# Substitutions in a nanobody against an RBP11-like dimerisation domain protein

The target is the DNA-directed RNA polymerase RBP11-like dimerisation domain-containing protein from Opisthokonta.

Target sequence: MTMNNDELREEFPRLKRVNEYQVSIGNEDHTLMNILRYSINKKCEDVEYCGYTIPHPSEQISLFNVQFRESYKQNSENVYAALIEGLEGVEMIGKRLLEEIENFNK

Starting nanobody, numbered sequentially rather than by an antibody scheme: QVQLVESGGGLVQAGGSLRLSCAASRRLDDFKDMAWFRQAPGKEREFVAKIRLRYEYPTYGDSVKGRFTISRDKGKNTVYLQMDSLKPEDTAVYYCAASRNNRFSWRPDYFDYWGQGTQVTVSS

Predicted starting complex, target first:
Amino acid sequence: MTMNNDELREEFPRLKRVNEYQVSIGNEDHTLMNILRYSINKKCEDVEYCGYTIPHPSEQISLFNVQFRESYKQNSENVYAALIEGLEGVEMIGKRLLEEIENFNK
Amino acid sequence: QVQLVESGGGLVQAGGSLRLSCAASRRLDDFKDMAWFRQAPGKEREFVAKIRLRYEYPTYGDSVKGRFTISRDKGKNTVYLQMDSLKPEDTAVYYCAASRNNRFSWRPDYFDYWGQGTQVTVSS
Repeated sequence: MTMNNDELREEFPRLKRVNEYQVSIGNEDHTLMNILRYSINKKCEDVEYCGYTIPHPSEQISLFNVQFRESYKQNSENVYAALIEGLEGVEMIGKRLLEEIENFNK
Repeated sequence: QVQLVESGGGLVQAGGSLRLSCAASRRLDDFKDMAWFRQAPGKEREFVAKIRLRYEYPTYGDSVKGRFTISRDKGKNTVYLQMDSLKPEDTAVYYCAASRNNRFSWRPDYFDYWGQGTQVTVSS
């Protein structure tokens, strides 16, 4: 297998810790980031601010922020906990719509 | 009806270890989260550890991080709290809690089911 410089810049794990507020997510853009932001804001009571940026759109890397209301909860492990909650919320949106489509055909 | 039963509490010297167990009357996969809280006399209930059961992902209170480990049993409807390097300030009644709540929080009022507690006493 031969890799060029662009392929070498792709991180083997797509999800990386940046700091206590922020992770980077490779090969994702506004599509996932917007619904993930929406889901976290709906589900995570302890989150004060949730947002993202795409600093270099051509490089397909998104920086995702989660800030908690209480500073003592502000760490990467809790950011990951919020991400898990948000991602499961995204999954549930799809499952609910599939169920409604199936019921509609009755 | 959901029942949670804690066990494994007791008296231990500082620096020692204990493992608490929480047995649920239902399958663990029926819950979203299970957690341990503790309450010392005259204090409010304090978050200790929580596990997101589907992904077995734990989070910890700052005072216990690096010393305590929450886990789920592979086959039984049981969650564990391994407590190492115990300190006198860990002395409390430890409560198991479980939630199906769609909201995400570390606060006690987001947990739907509670055990009766087990006493842990750490002597100096």

Every structure and binding outcome here comes from computation, not from experiment.

## 1. R54K and R103K

The first variant pairs R54K in CDR2 with R103K in CDR3, and it ranks far better than the starting design. The binder's Arg54 forms salt bridges with target Glu88 and Glu91, whereas Lys54 keeps only the Glu88 bridge. Both sit near the like charge of target Lys95.

Lys103 preserves the arginine's packing and salt bridge with target Glu45, and adds a hydrogen bond to the Lys42 backbone and packing against Lys43. The slimmer lysine may fit this spot more closely, although neither substitution is tested alone. Both carry forward in the new incumbent, the best design so far.

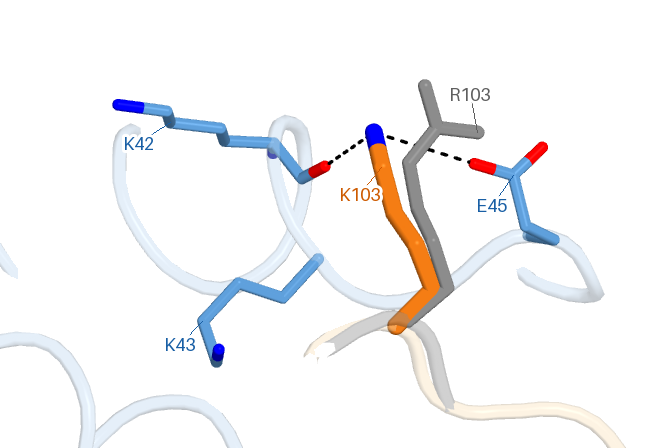
R103K, with the old side chain in gray, the new one in orange, and target Lys42, Lys43 and Glu45 in blue. The close-ups each come from a single predicted structure, whose polar contacts are dashed; a bond that most other predictions lack is treated as absent in the text.

## 2. Y57G

Y57G, in CDR2, is predicted to weaken binding greatly. The incumbent's Tyr57 lies against Tyr80, Ala81 and Ile84 on a target helix and hydrogen-bonds to the backbone of Glu77. Glycine has no side chain to do either job, and it may also loosen the loop. The variant cannot be placed reliably on the target, so this explanation rests on what the tyrosine does.

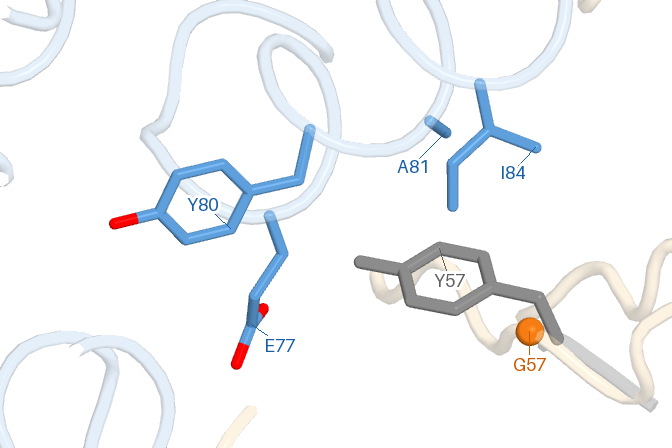
Y57G beside target Glu77, Tyr80, Ala81 and Ile84.

## 3. Y55R

With Y55R in CDR2, the design ranks far worse than the incumbent. Tyr55 rests against target Ile84 and Glu88. An arginine might look like a partner for that glutamate, but no dependable binding arrangement emerges. One possible reason is that its charged tip makes a poor cover for the nonpolar Ile84.

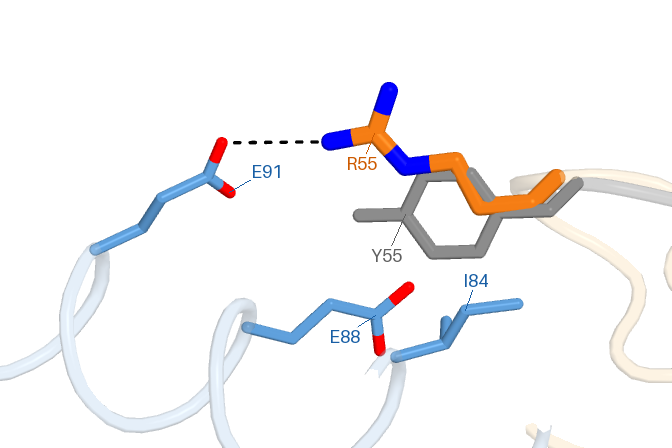
Y55R with target Ile84, Glu88 and Glu91.

## 4. F104N

The CDR3 substitution F104N is expected to hurt badly. Phe104 makes main-chain hydrogen bonds with the backbone of target Lys43 and Glu45, while packing against Cys44, Ala81 and Glu85. Asparagine could in principle offer the same backbone bonds, but its small polar side chain probably cannot replace the ring's packing. The modelled complex is too uncertain to show which contacts survive.

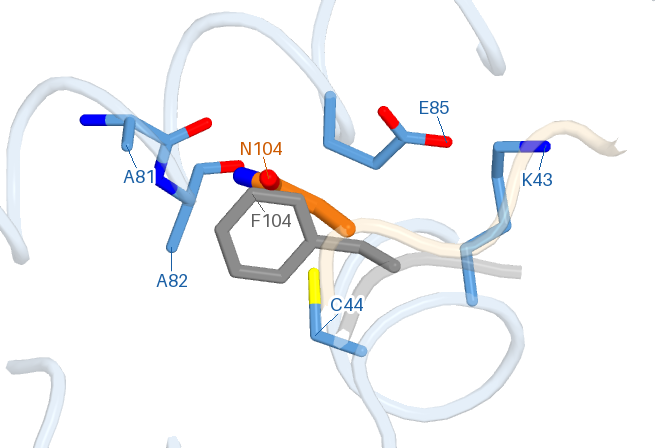
F104N, overlaid on the earlier design's pose, with target Lys43, Cys44, Ala81, Ala82 and Glu85.

## 5. Y55H

Y55H ranks about level with the incumbent. Where Tyr55 touches both Ile84 and Glu88 of the target, His55 touches only Ile84. This suggests that the packing against Glu88 is dispensable and that a smaller ring covers the isoleucine adequately. With nothing gained, the tyrosine stays.

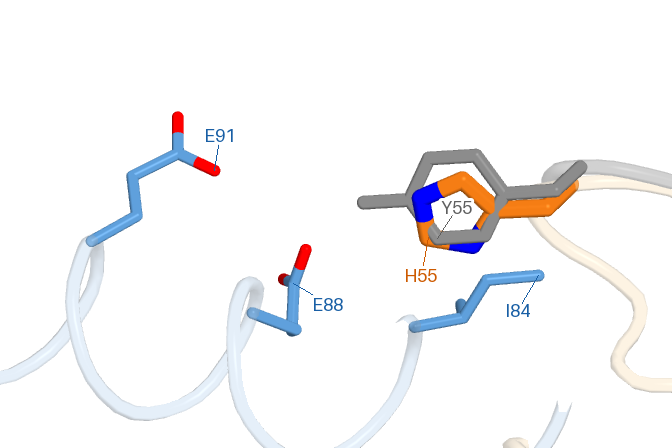
Y55H next to target Ile84, Glu88 and Glu91.

## 6. F104Y

By the score, F104Y is far inferior to the incumbent. It adds only a hydroxyl to the ring that sits against target Cys44, Ala81 and Glu85, yet the variant has no trustworthy placement. The site may lack room for the extra oxygen, or may bury it without a suitable hydrogen-bond partner. Keeping an aromatic ring is apparently not enough.

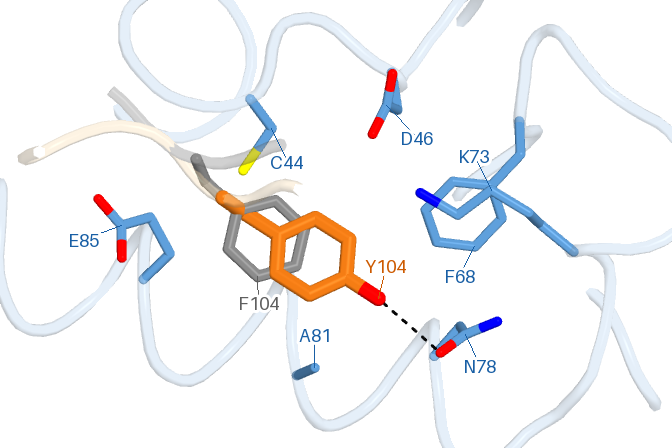
F104Y among target Cys44, Asp46, Phe68, Lys73, Asn78, Ala81 and Glu85.

## 7. Y55N and Y57D

Replacing these CDR2 tyrosines together, through Y55N and Y57D, is predicted to impair binding severely. In the incumbent, the rings cover target Tyr80, Ala81, Ile84 and Glu88 between them. Short polar side chains would cover less of that helix, and Asp57 would bring negative charge toward target Glu77. These are inferences, since the variant's pose is unresolved and the effects of the substitutions cannot be separated.

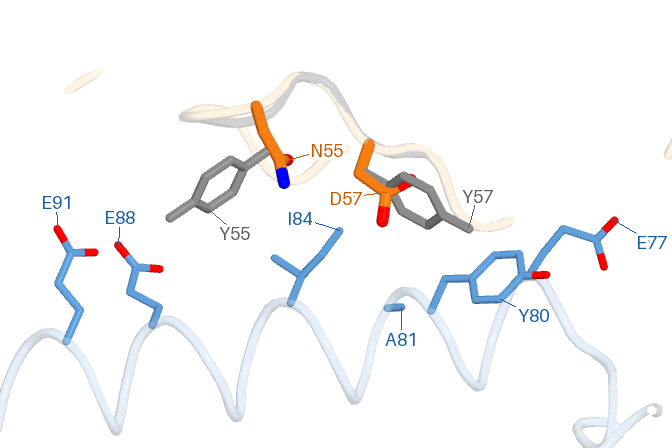
Y55N and Y57D, overlaid on the earlier design's pose, with target Glu77, Tyr80, Ala81, Ile84, Glu88 and Glu91.

## 8. R52M

R52M, in CDR2, is predicted to strengthen binding, and this variant becomes the incumbent. Arg52 forms salt bridges with target Glu85 and Glu88. Met52 gives these up and packs against Ala81, Ile84 and Glu85.

Salt bridges carry a cost, because charged groups must shed water to form them. A flexible nonpolar side chain may gain more by covering the alanine and isoleucine, especially as the binder's Lys32 and Lys54 still pair with Glu85 and Glu88, respectively.

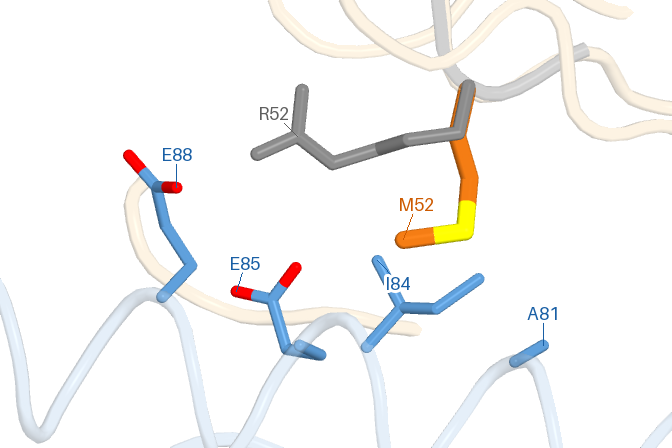
R52M against target Ala81, Ile84, Glu85 and Glu88.

## 9. Y55M

Y55M leaves predicted binding essentially unchanged and is not kept. In the new incumbent, Tyr55 contacts target Ile84 and hydrogen-bonds to Glu88, while Met55 retains only the Ile84 contact. Elsewhere, the binder's Lys54 switches its salt bridge from Glu88 to Glu91, and Lys103 stops packing against target Lys43. As with histidine, covering Ile84 seems to be enough, and it does not appear to require a ring.

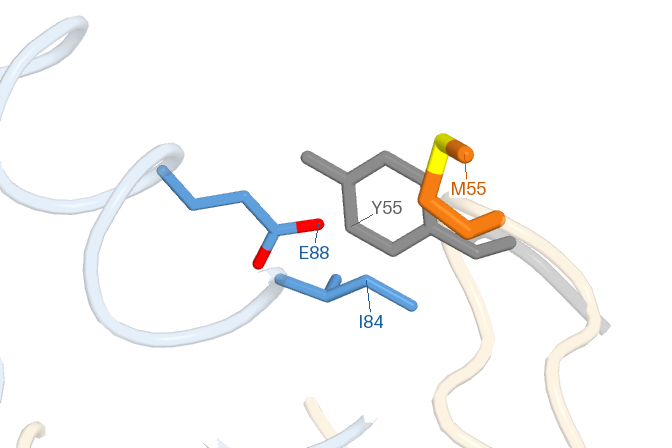
Y55M with target Ile84 and Glu88.

## 10. K32H and M52L

Combining K32H in CDR1 with M52L in CDR2 gives a variant that ranks far worse. His32 packs against target Glu85 and hydrogen-bonds to it, but the lysine's salt bridge is gone. Leu52 only grazes Ala81, Ile84 and Glu85, the patch that methionine covers. The binder's Arg107 gains a salt bridge with target Glu45, while Lys103 loses its bond to the Lys42 backbone. The lost charge, leucine's shorter reach, or both could be responsible.

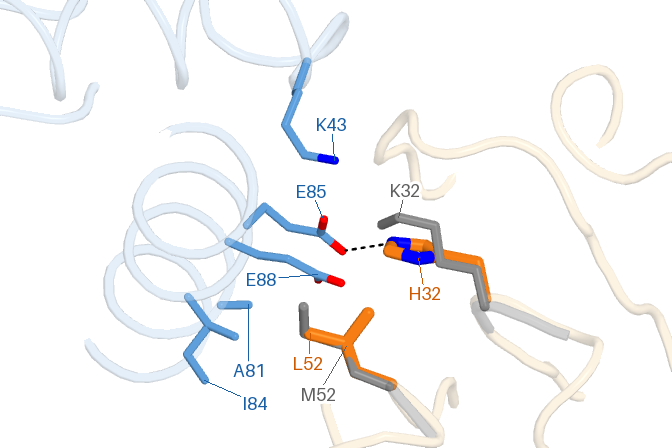
K32H and M52L near target Lys43, Ala81, Ile84, Glu85 and Glu88.

## 11. F104Q and R107L

Together, the CDR3 substitutions F104Q and R107L are expected to hurt a great deal. The contacts do not explain why. Gln104 keeps the backbone bonds and the packing against target Cys44, Ala81 and Glu85, and position 107 only brushes target Asp46 as either residue. The binder's Lys32 even gains a salt bridge with Glu88. A cost for burying a polar amide would fit the other results at 104, but R107L may contribute too.

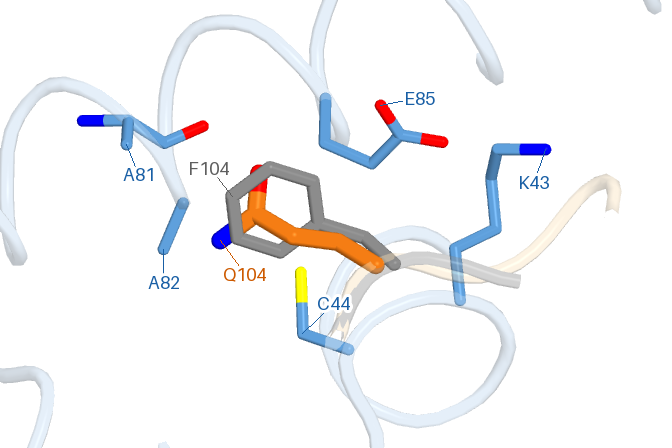
F104Q with target Lys43, Cys44, Ala81, Ala82 and Glu85.

## 12. S105H

S105H, in CDR3, is markedly inferior by the score. Like the serine, His105 hydrogen-bonds to target Asp46, and it adds packing against Glu45 and Asp46. However, the neighbouring Phe104 loses its backbone bond with Glu45, Lys103 comes off target Lys43, and the binder's Asp33 ends up near the like charge of Glu85. The bulkier side chain seems to gain its contacts by displacing the loop around it.

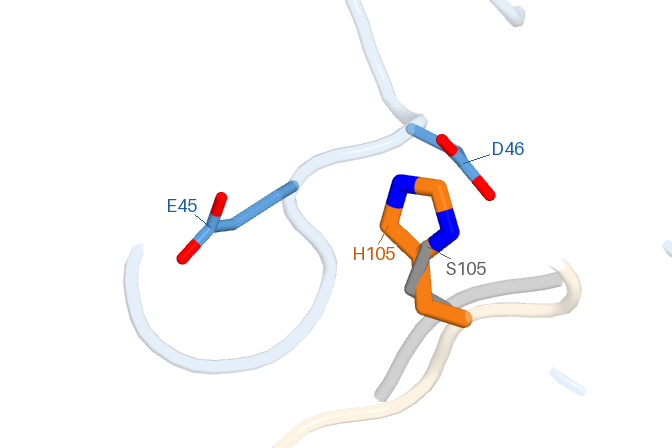
S105H beside target Glu45 and Asp46.

## 13. Y57P and S105N

A variant with Y57P in CDR2 and S105N in CDR3 ranks far below the incumbent. Proline removes the side chain that reaches the target's Glu77 backbone and covers Ala81 and Ile84, and it constrains the loop. Asparagine is larger than the serine that bonds to target Asp46. No reliable pose is available to apportion the loss, though both positions have already been sensitive to single substitutions.

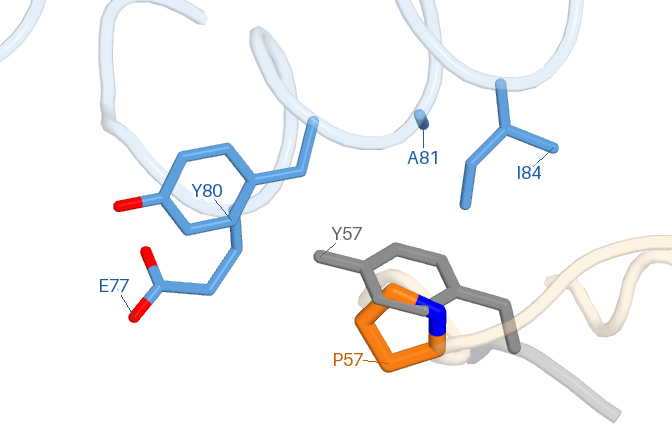
Y57P, overlaid on the earlier design's pose, with target Glu77, Tyr80, Ala81 and Ile84.

## 14. Y110R

Y110R, in CDR3, is predicted to weaken binding. Tyr110 lies against target Glu45 and hydrogen-bonds to it, and Arg110 keeps the packing while forming a salt bridge. Meanwhile, the binder's Lys103 loses its bond to the Lys42 backbone, and Tyr57 gains packing against target Glu77. Because Lys103 already pairs with Glu45, another positive charge there may add little and disturb the existing arrangement.

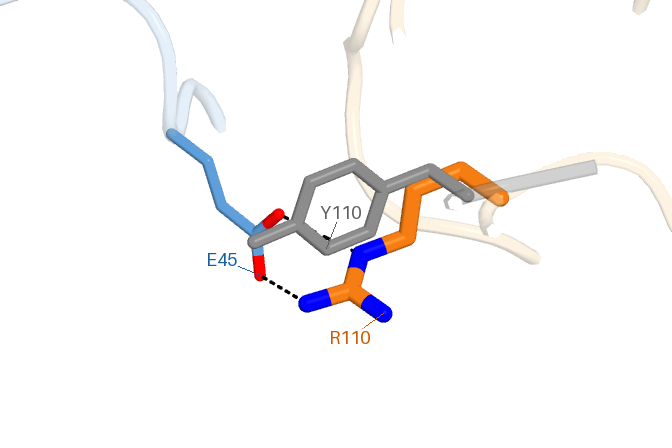
Y110R with target Glu45.

## 15. W106H

The prediction for W106H, in CDR3, is a large drop in binding strength. Trp106 spreads across target Asp46, Phe68, Lys73 and Asn78, and its backbone hydrogen-bonds to Asp46. His106 keeps the backbone bond but none of the packing, presumably because its ring is too small to span the site. In addition, Lys103 loses its bond to target Lys42 and the binder's Asp33 approaches Glu85. New packing between Tyr57 and target Glu77 does not compensate.

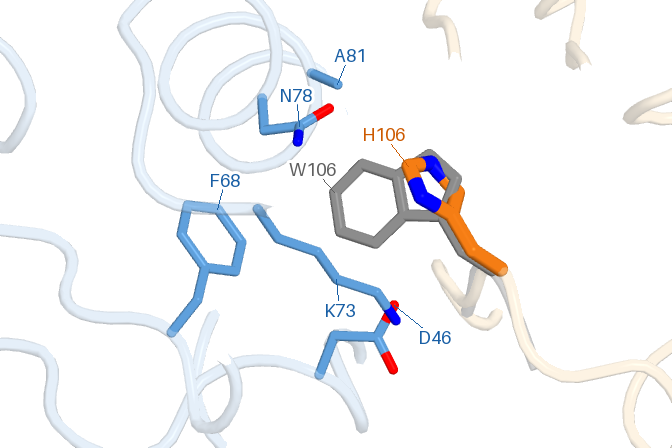
W106H among target Asp46, Phe68, Lys73, Asn78 and Ala81.

## 16. Y57W

Y57W ranks far worse than the incumbent. Trp57 still bonds to the target's Glu77 backbone and covers Ala81 and Ile84, and it also reaches Tyr80. The binder's Thr59 and Asp62 pick up contacts with target Asn78 and Tyr72, respectively. Nothing in these contacts accounts for the drop, although the larger ring may shift how the nanobody sits.

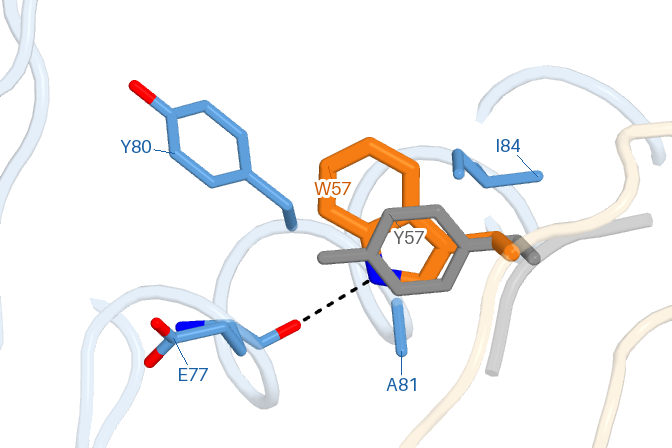
Y57W against target Glu77, Tyr80, Ala81 and Ile84.

## 17. M52L and W106F

Pairing M52L in CDR2 with W106F in CDR3 is predicted to impair binding sharply. Leu52 keeps contact with target Ala81 and Ile84 but loses Glu85. Phe106 retains the backbone bond and the packing against target Asp46, Lys73 and Asn78, but no longer reaches Phe68. The binder's Thr59 and Asp62 again touch Asn78 and Tyr72. Both replacements are hydrophobic but shorter, which suggests that reach matters, though neither is isolated here.

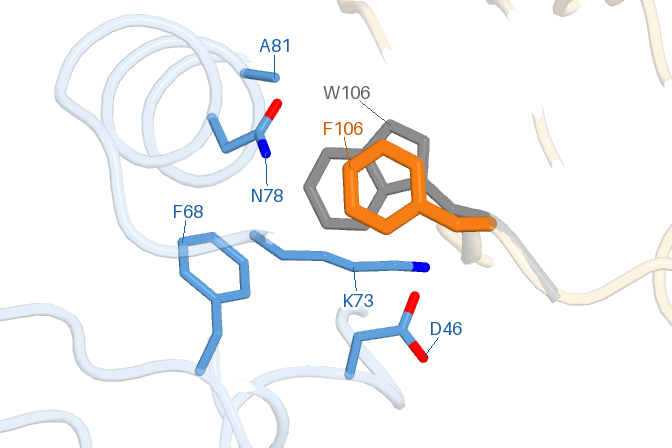
W106F with target Asp46, Phe68, Lys73, Asn78 and Ala81.

## What this target wants from a binder

The best design overall is variant 8, which carries R52M, R54K and R103K. It ranks far better than the start, and its interface is predicted with confidence.

Final sequence: QVQLVESGGGLVQAGGSLRLSCAASRRLDDFKDMAWFRQAPGKEREFVAKIMLKYEYPTYGDSVKGRFTISRDKGKNTVYLQMDSLKPEDTAVYYCAASRNNKFSWRPDYFDYWGQGTQVTVSS

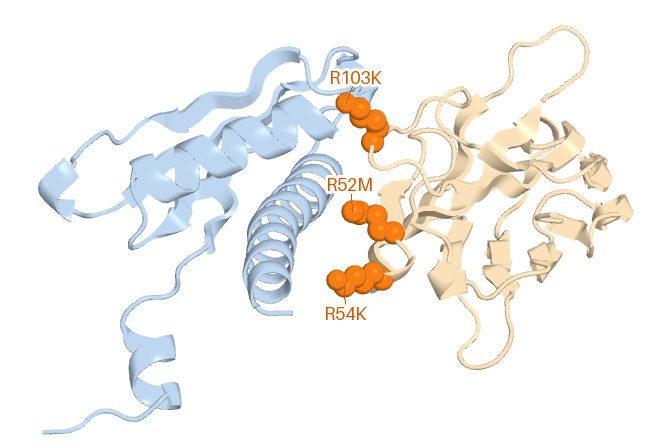
The whole final complex, with the target in pale blue, the binder in pale orange, and side chains that differ from the start as orange spheres.

In CDR3, the predictions favor a close fit along the target from Lys42 to Asp46, supported by backbone hydrogen bonds from the binder's Asn102, Phe104 and Trp106. They prefer phenylalanine's nonpolar ring at 104, a small hydrogen-bonding serine at 105, and tryptophan's broad surface at 106. Lys103 and Tyr110 are the favored partners for target Glu45.

Against the target helix bearing Ala81 and Ile84, they favor packing by Met52 and Tyr57, with Lys32 and Lys54 meeting the adjacent glutamates. Position 55 is more tolerant, since tyrosine, histidine and methionine all cover Ile84 and rank similarly.

The predictions argue against arginine at 52, 55 or 110, even with acidic target residues nearby. They also disfavor polar groups at 104, extra bulk at 105, smaller rings at 106, and every replacement tried at 57. Added contacts or a new salt bridge do not by themselves mean a better rank, so check what each substitution does to the rest of the modelled interface.